User: The target is a LysM domain-containing protein.

Target sequence: MGNYIVADGDNLWSISGQGSVYGNPYQWPLIFKNNSSKIKDADLIYPGQTFDIPKASDAEIAAAVEHAKTRGAWVIGEVEASDLNYLAQ

Starting binder: SPVEIVQKVGRLGFSPPERDYFRLKLLLRMSAEEIREVNRARYEKTYEKYGDEKIKKALEEFEKKSDEEVKRIIEKNVKSYEGYGFEEVDKLLQ

In silico complex, binder last:
């Protein structure tokens, strides 16, 4: 398990896609869930945040990828309901 | 408005990453000030809801960026979505 410091222009998709992280951008919900105390909106991160990058079971990876492919549309300033459901699992 | 345009993308029948790609492509066609307006709206609404002073500071830092830096950030974000088969979105931006 490692730490990632958010840089300018990062988003969860791009962080997850880095070879040093997961090499798969669809796994971004793993970062979101493990850092949910810091990430209030999956679509809003900013430079200087530090995220813990979790190791995950195959089942956790599958759930994350499924969420990334099916999550609902966001509205500015509102927490997306399917994100809340994912976090509760 | 720029905010309304970005919002409406969420109503289209795209998959989640296709929506994100489309929104970024729209931002890339906007001026740096229009991009700041969308960014500001997102940060301010989140700050209103959670009161996290780190969000306010992050917005202030984004507002200091040059027009060139703002556009470059959007370009970098668009690039992160390339290669995953979302290029059909480009036909809608003609």
């Amino acid at each position: 398990m490692g730490n990632y410091i958010v840089a300018d222009g990062d988003n969860l998709w791009s962080i997850s896609g880095q070879g040093s992280v997961y090499g798969n951008p669809y796994q971004w919900p793993l970062i979101f869930k493990n850092n949910s105390s810091k990430i209030k909106d999956a679509d809003l991160i900013y430079p200087g945040q530090t995220f813990d990058i979790p190791k995950a079971s195959d089942a956790e990876i599958a759930a994350a990828v499924e969420h990334a492919k099916t999550r609902g549309a966001w509205v500015i300033g509102e927490v997306e309901a399917s994100d809340l459901n994912y976090l509760a699992q | 408005s720029p905010v309304e345009i970005v919002q409406k993308v969420g109503r289209l029948g795209f998959s989640p990453p296709e929506r994100d790609y489309f929104r970024l492509k729209l931002l890339l066609r906007m001026s740096a000030e229009e991009i700041r307006e969308v960014n500001r709206a997102r940060y301010e609404k989140t700050y209103e809801k959670y009161g996290d002073e780190k969000i306010k500071k992050a917005l202030e830092e984004f507002e200091k960026k040059s027009d060139e830096e703002v556009k470059r950030i959007i370009e970098k974000n668009v690039k992160s979505y390339e290669g995953y088969g979302f290029e059909e979105v480009d036909k809608l931006l003609q």

All structures and outcomes here are computed predictions, not measurements.

Could the binder mutations K54→M and I55→L weaken the interaction?

Reply: Unlikely; predicted binding stays similar, so the starting design remains the current lead. M54 rests against target Y46 as lysine did, and L55 gains contact with target L44 and Y46, to no evident benefit.

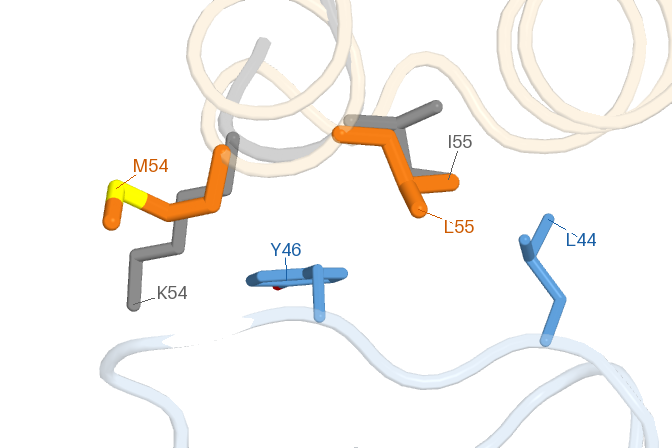
K54→M and I55→L near target L44 and Y46, with old side chains gray, new ones orange and target residues blue. In every panel, a dashed line is a polar contact in that particular model; the text goes by what most predictions agree on, which may be fewer bonds.

User: Assess whether the Q7→N, R23→M mutant is likely to gain or lose affinity.

Reply: Likely neither; predicted affinity holds, and neither mutation is kept. The shorter N7 still hydrogen-bonds to the backbone of target I76. M23 lies against target W74 as arginine did, suggesting that this contact needs no charge.

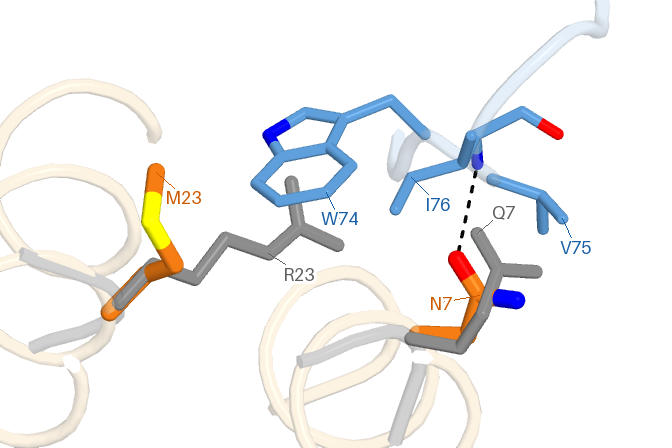
Q7→N and R23→M beside target W74, V75 and I76.

User: I'm deciding whether to order L24→F with Y50→Q. Does it bind better or worse than the current lead?

Reply: Better; predicted binding improves, and this becomes the current lead. F24 grazes target N11, where leucine had no steady contact. Q50 keeps target K40 but loses V79. These small shifts don't explain the gain or show which mutation matters.

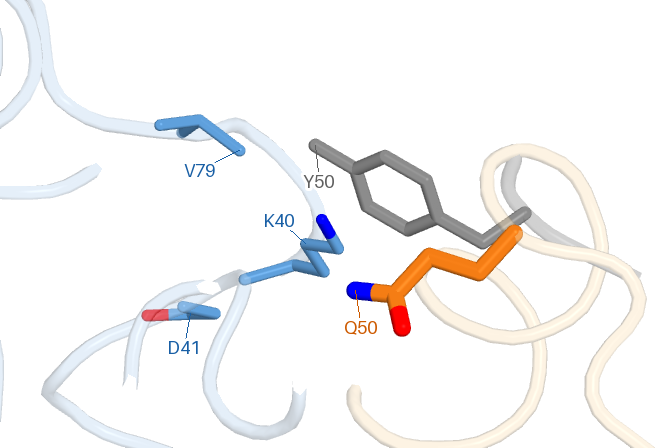
Y50→Q beside target K40, D41 and V79.

User: Could I73→H with S80→W weaken the interaction?

Reply: Yes, it is predicted to weaken greatly, so both are dropped. W80 reaches target G17 and Q18, but H73 only skims target D8, and binder K76 and N77 lose contacts with target G9 and D10. The bulky tryptophan may push helix 5 off that loop, though histidine could contribute.

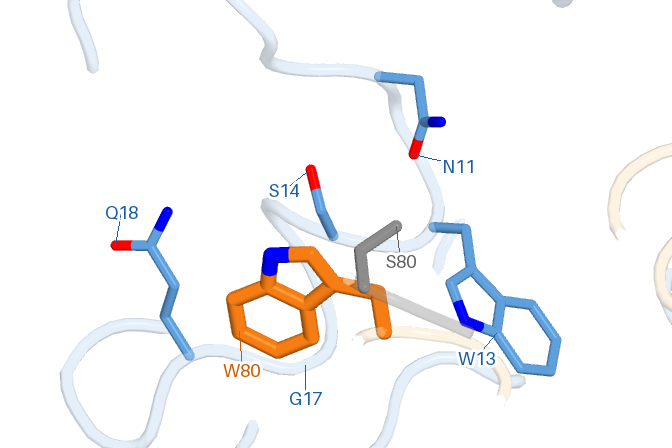
S80→W among target W13, S14, G17 and Q18.

User: Is a mutant with R23→V, F24→M, Q50→N and Y84→L likely to gain or lose affinity?

Reply: It is expected to lose a great deal. In the current lead, which stays, R23 meets target W74, Q50 meets target K40, and Y84 covers target W13 and P25. Smaller side chains might loosen these contacts, but the mutant cannot be placed reliably.

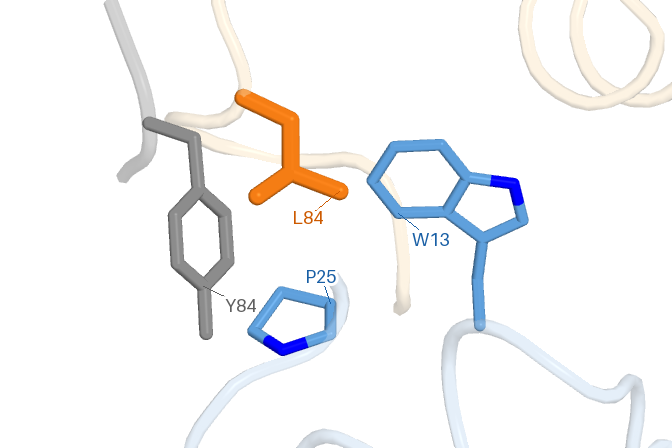
Y84→L near target W13 and P25.

User: Would G10→M, R19→M, R23→I and D52→I together bind better or worse?

Reply: Far worse in the prediction, so none is kept. M10 and I23 both touch target W74, while I52 loses a faint contact with target Y46. M19 gives up arginine's hydrogen bonds to the target backbone at R71 and G72, a plausible cost since methionine's side chain cannot donate them.

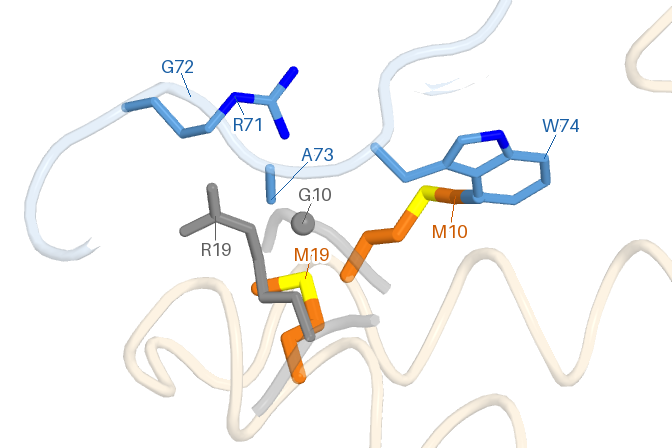
R19→M and G10→M along target R71 to W74.

User: Could G10→I, T46→K, Y81→M and F86→R weaken binding?

Reply: Yes, predicted binding falls sharply, and the current lead stands. No dependable arrangement emerges. Previously T46 sat against target L44, and Y81 and F86 against target W13, so I suspect the new charges suit these hydrophobic spots poorly.

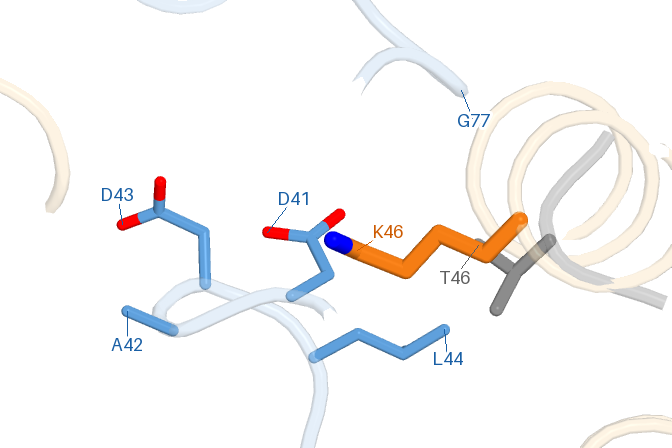
T46→K, overlaid on the current lead's pose, near target D41, D43 and L44.

User: Assess R19→Q with F86→R: a gain or a loss?

Reply: A large predicted loss, so neither carries forward. Q19 still touches target A73 but no longer bonds to the target backbone at R71 and G72. R86 abandons target W13, which phenylalanine's ring covered. Either loss could be responsible.

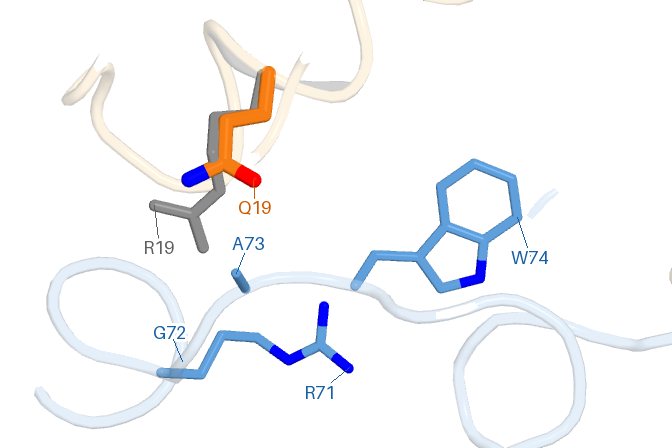
R19→Q beside target R71, G72 and A73.

User: I'm considering Q7→W with P17→I. Better or worse than the current lead?

Reply: Much worse; modelled binding drops, and the pair is discarded. Q7 lightly touched target V75 and I76, while P17 nestled against target W13 and Y26. Larger residues may not fit, but the mutant's placement is too uncertain to tell.

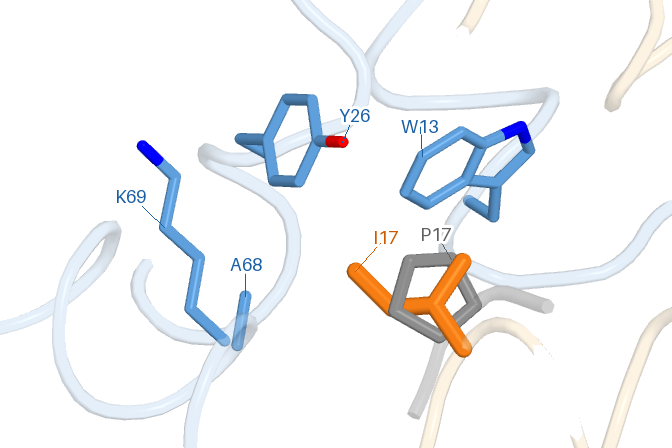
P17→I near target W13 and Y26.

User: Could P16→Y, R42→H, I73→L and S80→Q weaken the interaction?

Reply: Yes, it is expected to weaken, so the current lead is unchanged. L73 and Q80 preserve their contacts. Y16 trades target K69 and T70 for W28, and H42 loses arginine's hydrogen bond to the backbone of target D43. A new salt bridge from binder R19 to that aspartate apparently cannot compensate.

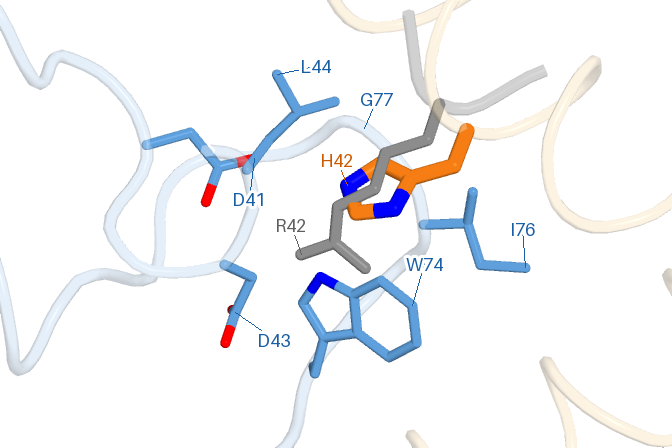
R42→H among target D43, L44, W74 and I76.

User: Are F22→A, N39→E, K49→R and N77→Q together likely to gain or lose affinity?

Reply: They are predicted to gain, and this mutant becomes the current lead. R49 exchanges lysine's salt bridge with target E78 for a hydrogen bond to the target's G77 backbone and packing along its E78 and V79. Q77 rests on target G9, giving up hydrogen bonds to G9 and N11. A22 and E39 make no steady target contact. Arginine's broad tip may suit the loop, but no single mutation can take the credit.

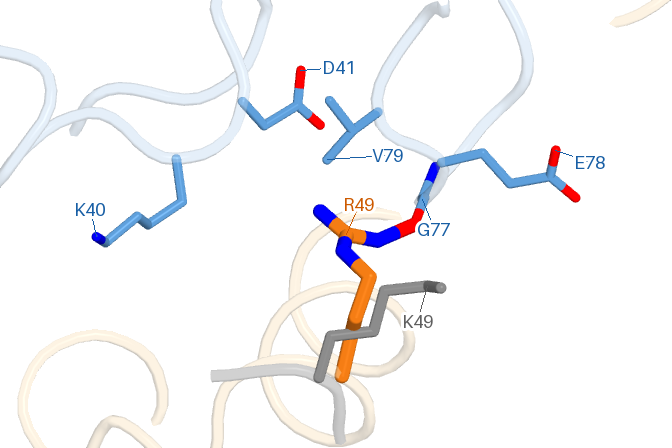
K49→R beside target G77, E78 and V79.

User: If I order V6→E, G10→Q, R23→A and F86→L, should I expect better or worse binding?

Reply: Expect far worse; the current lead stays. E6 gains a hydrogen bond to the backbone of target I76, but binder Q7 loses its own to target W74 and I76. Q10 makes only light contact, A23 still meets target W74, and L86 hardly reaches target W13. Thinner cover over both tryptophans may contribute.

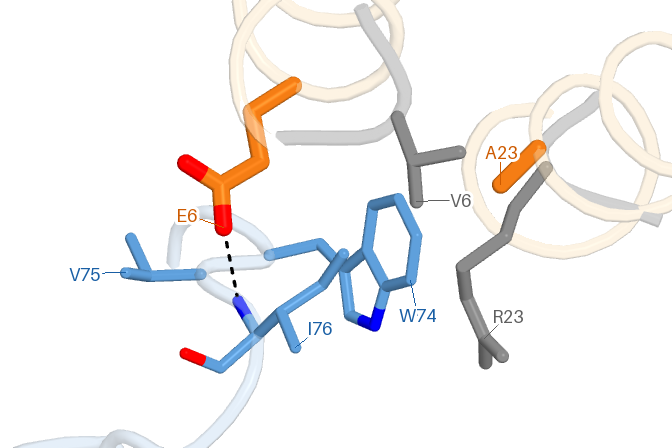
V6→E and R23→A near target W74, V75 and I76, with the old binder overlaid on the new pose.

User: Could P16→Y, E60→K, K76→R and Q77→A weaken binding?

Reply: Yes, severely in the prediction, so all are dropped. Y16 leaves target K69, T70 and R71 for W28 and D43, and A77 loses its packing against target G9. R76 retains the salt bridge to target D10, and K60 has no steady contact. Both Y16 mutants fare worse, hinting that compact proline fits better.

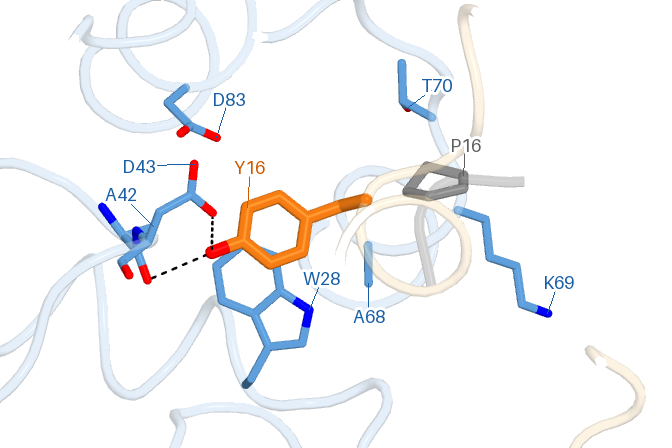
P16→Y among target W28, D43, K69 and T70.

User: Assess R19→H, F24→L, A41→G and K45→L for a gain or loss of affinity.

Reply: A steep loss is predicted, and none is retained. With no trustworthy complex, the cause is uncertain. Histidine may be too short for R19's bonds to target R71 and G72, and glycine may destabilize helix 3, where K45 touched target G77.

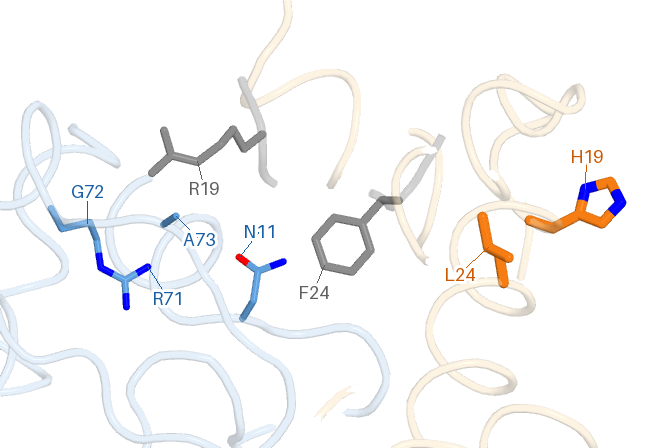
R19→H and F24→L, overlaid on the current lead's pose, near target N11, R71 and G72.

User: Does Y43→F with R49→K bind better or worse than the current lead?

Reply: Neither; predicted binding is about the same, so the current lead remains. F43 keeps target L44 and adds Y46. K49 keeps the bond to target G77's backbone but loses the neighboring packing. Arginine therefore seems dispensable, at least alongside F43.

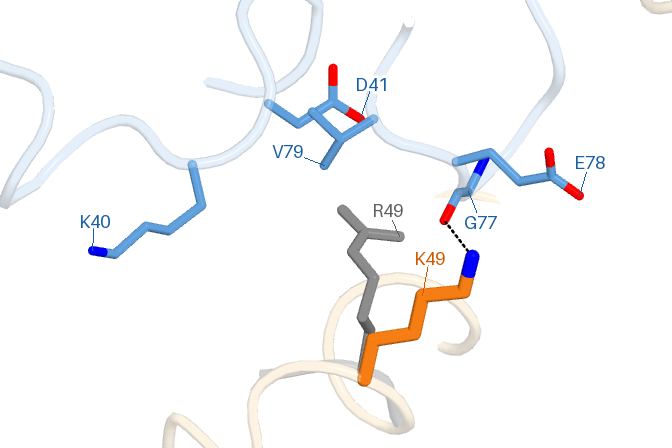
R49→K beside target G77, E78 and V79.

User: Could Y43→F, Q50→Y, K54→A and K76→L weaken the interaction?

Reply: Unlikely; it is expected to stay similar, and the current lead holds. L76 loses a hydrogen bond to target D8 and a salt bridge to target D10. F43 adds target Y46, which A54 still brushes, and Y50 regains target V79. Extra packing may offset the polar losses, or those bonds may matter little.

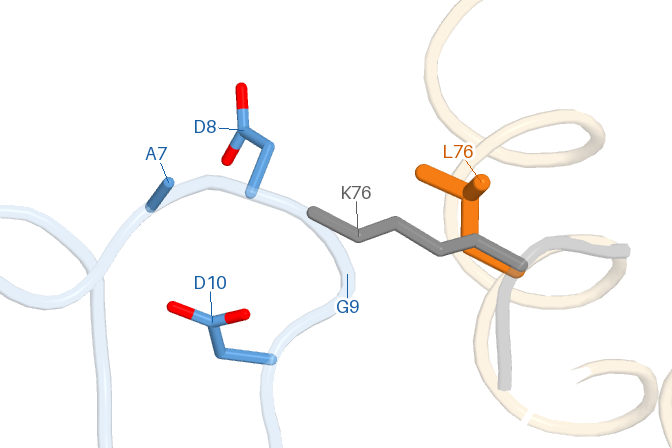
K76→L beside target D8, G9 and D10.

User: Is the Y43→I, I55→E, K65→N, Q77→Y mutant likely to gain or lose affinity?

Reply: It is predicted to lose heavily and is set aside. Its position on the target is unresolved. Neutral N65 cannot replace lysine's salt bridge to target D8, and I43 and E55 may fit poorly around target L44 and Y46.

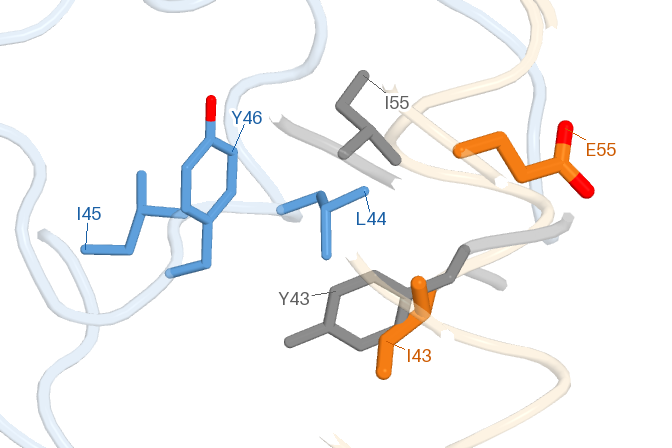
Y43→I and I55→E, overlaid on the current lead's pose, near target L44, I45 and Y46.

User: I'm weighing P17→E with I55→K. Better or worse?

Reply: Worse; computed binding drops, so neither is adopted. E17 keeps proline's contacts with target W13 and Y26 and adds a hydrogen bond to the latter, while K55 only grazes target Y46. Elsewhere, binder R49 loses its bond to target G77 and packing against E78, and binder Q50 leaves target K40, suggesting that the binder shifts.

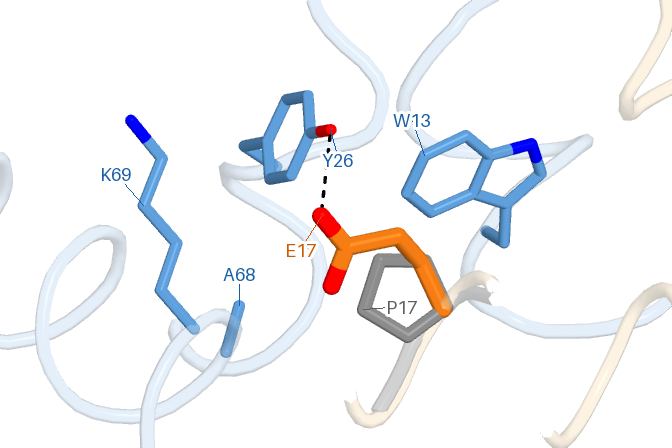
P17→E beside target W13 and Y26.

User: Which design is best overall?

Reply: The current lead, carrying F22→A, L24→F, N39→E, K49→R, Y50→Q and N77→Q. It is predicted to bind far better than the start, with a confidently modelled interface.

Final binder: SPVEIVQKVGRLGFSPPERDYARFKLLLRMSAEEIREVERARYEKTYERQGDEKIKKALEEFEKKSDEEVKRIIEKQVKSYEGYGFEEVDKLLQ

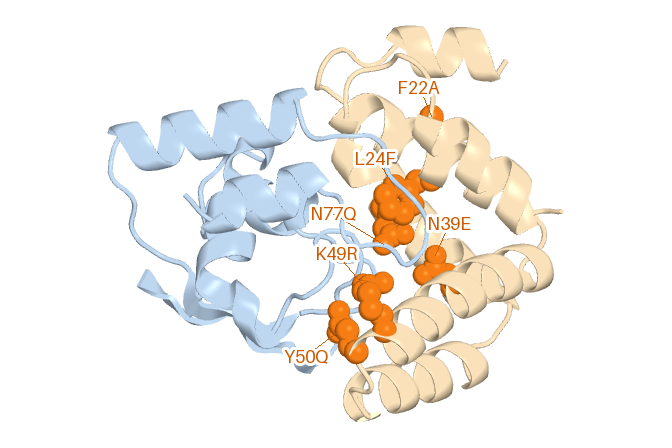
The final complex, with the target pale blue, the binder pale orange and side chains that differ from the start as orange spheres.

User: What does this target want from a binder?

Reply: The predictions favor covering its two interface tryptophans and hydrogen-bonding to its loop backbone, though grouped mutations make each preference an inference.

Around target W13, they favor aromatic binder residues Y81, Y84 and F86, with small P17 and S80. Compact binder P16 suits target K69 to R71. Target W74 appears to prefer a long side chain, arginine or methionine, at binder position 23.

For backbone bonds, they favor binder R19 at target R71 and G72, binder R42 at target D43, an amide at binder position 7 for target I76, and arginine or lysine at binder position 49 for target G77. Binder T46 and an aromatic at 43 cover target L44, while binder K65 pairs with target D8. Binder positions 50, 54 and 76 look more tolerant.

The predictions argue against replacing binder R19, P16 or P17, enlarging S80, shortening position 23, or putting charge at 55 or 86. New contacts alone do not reliably improve predicted binding, especially when existing ones are displaced.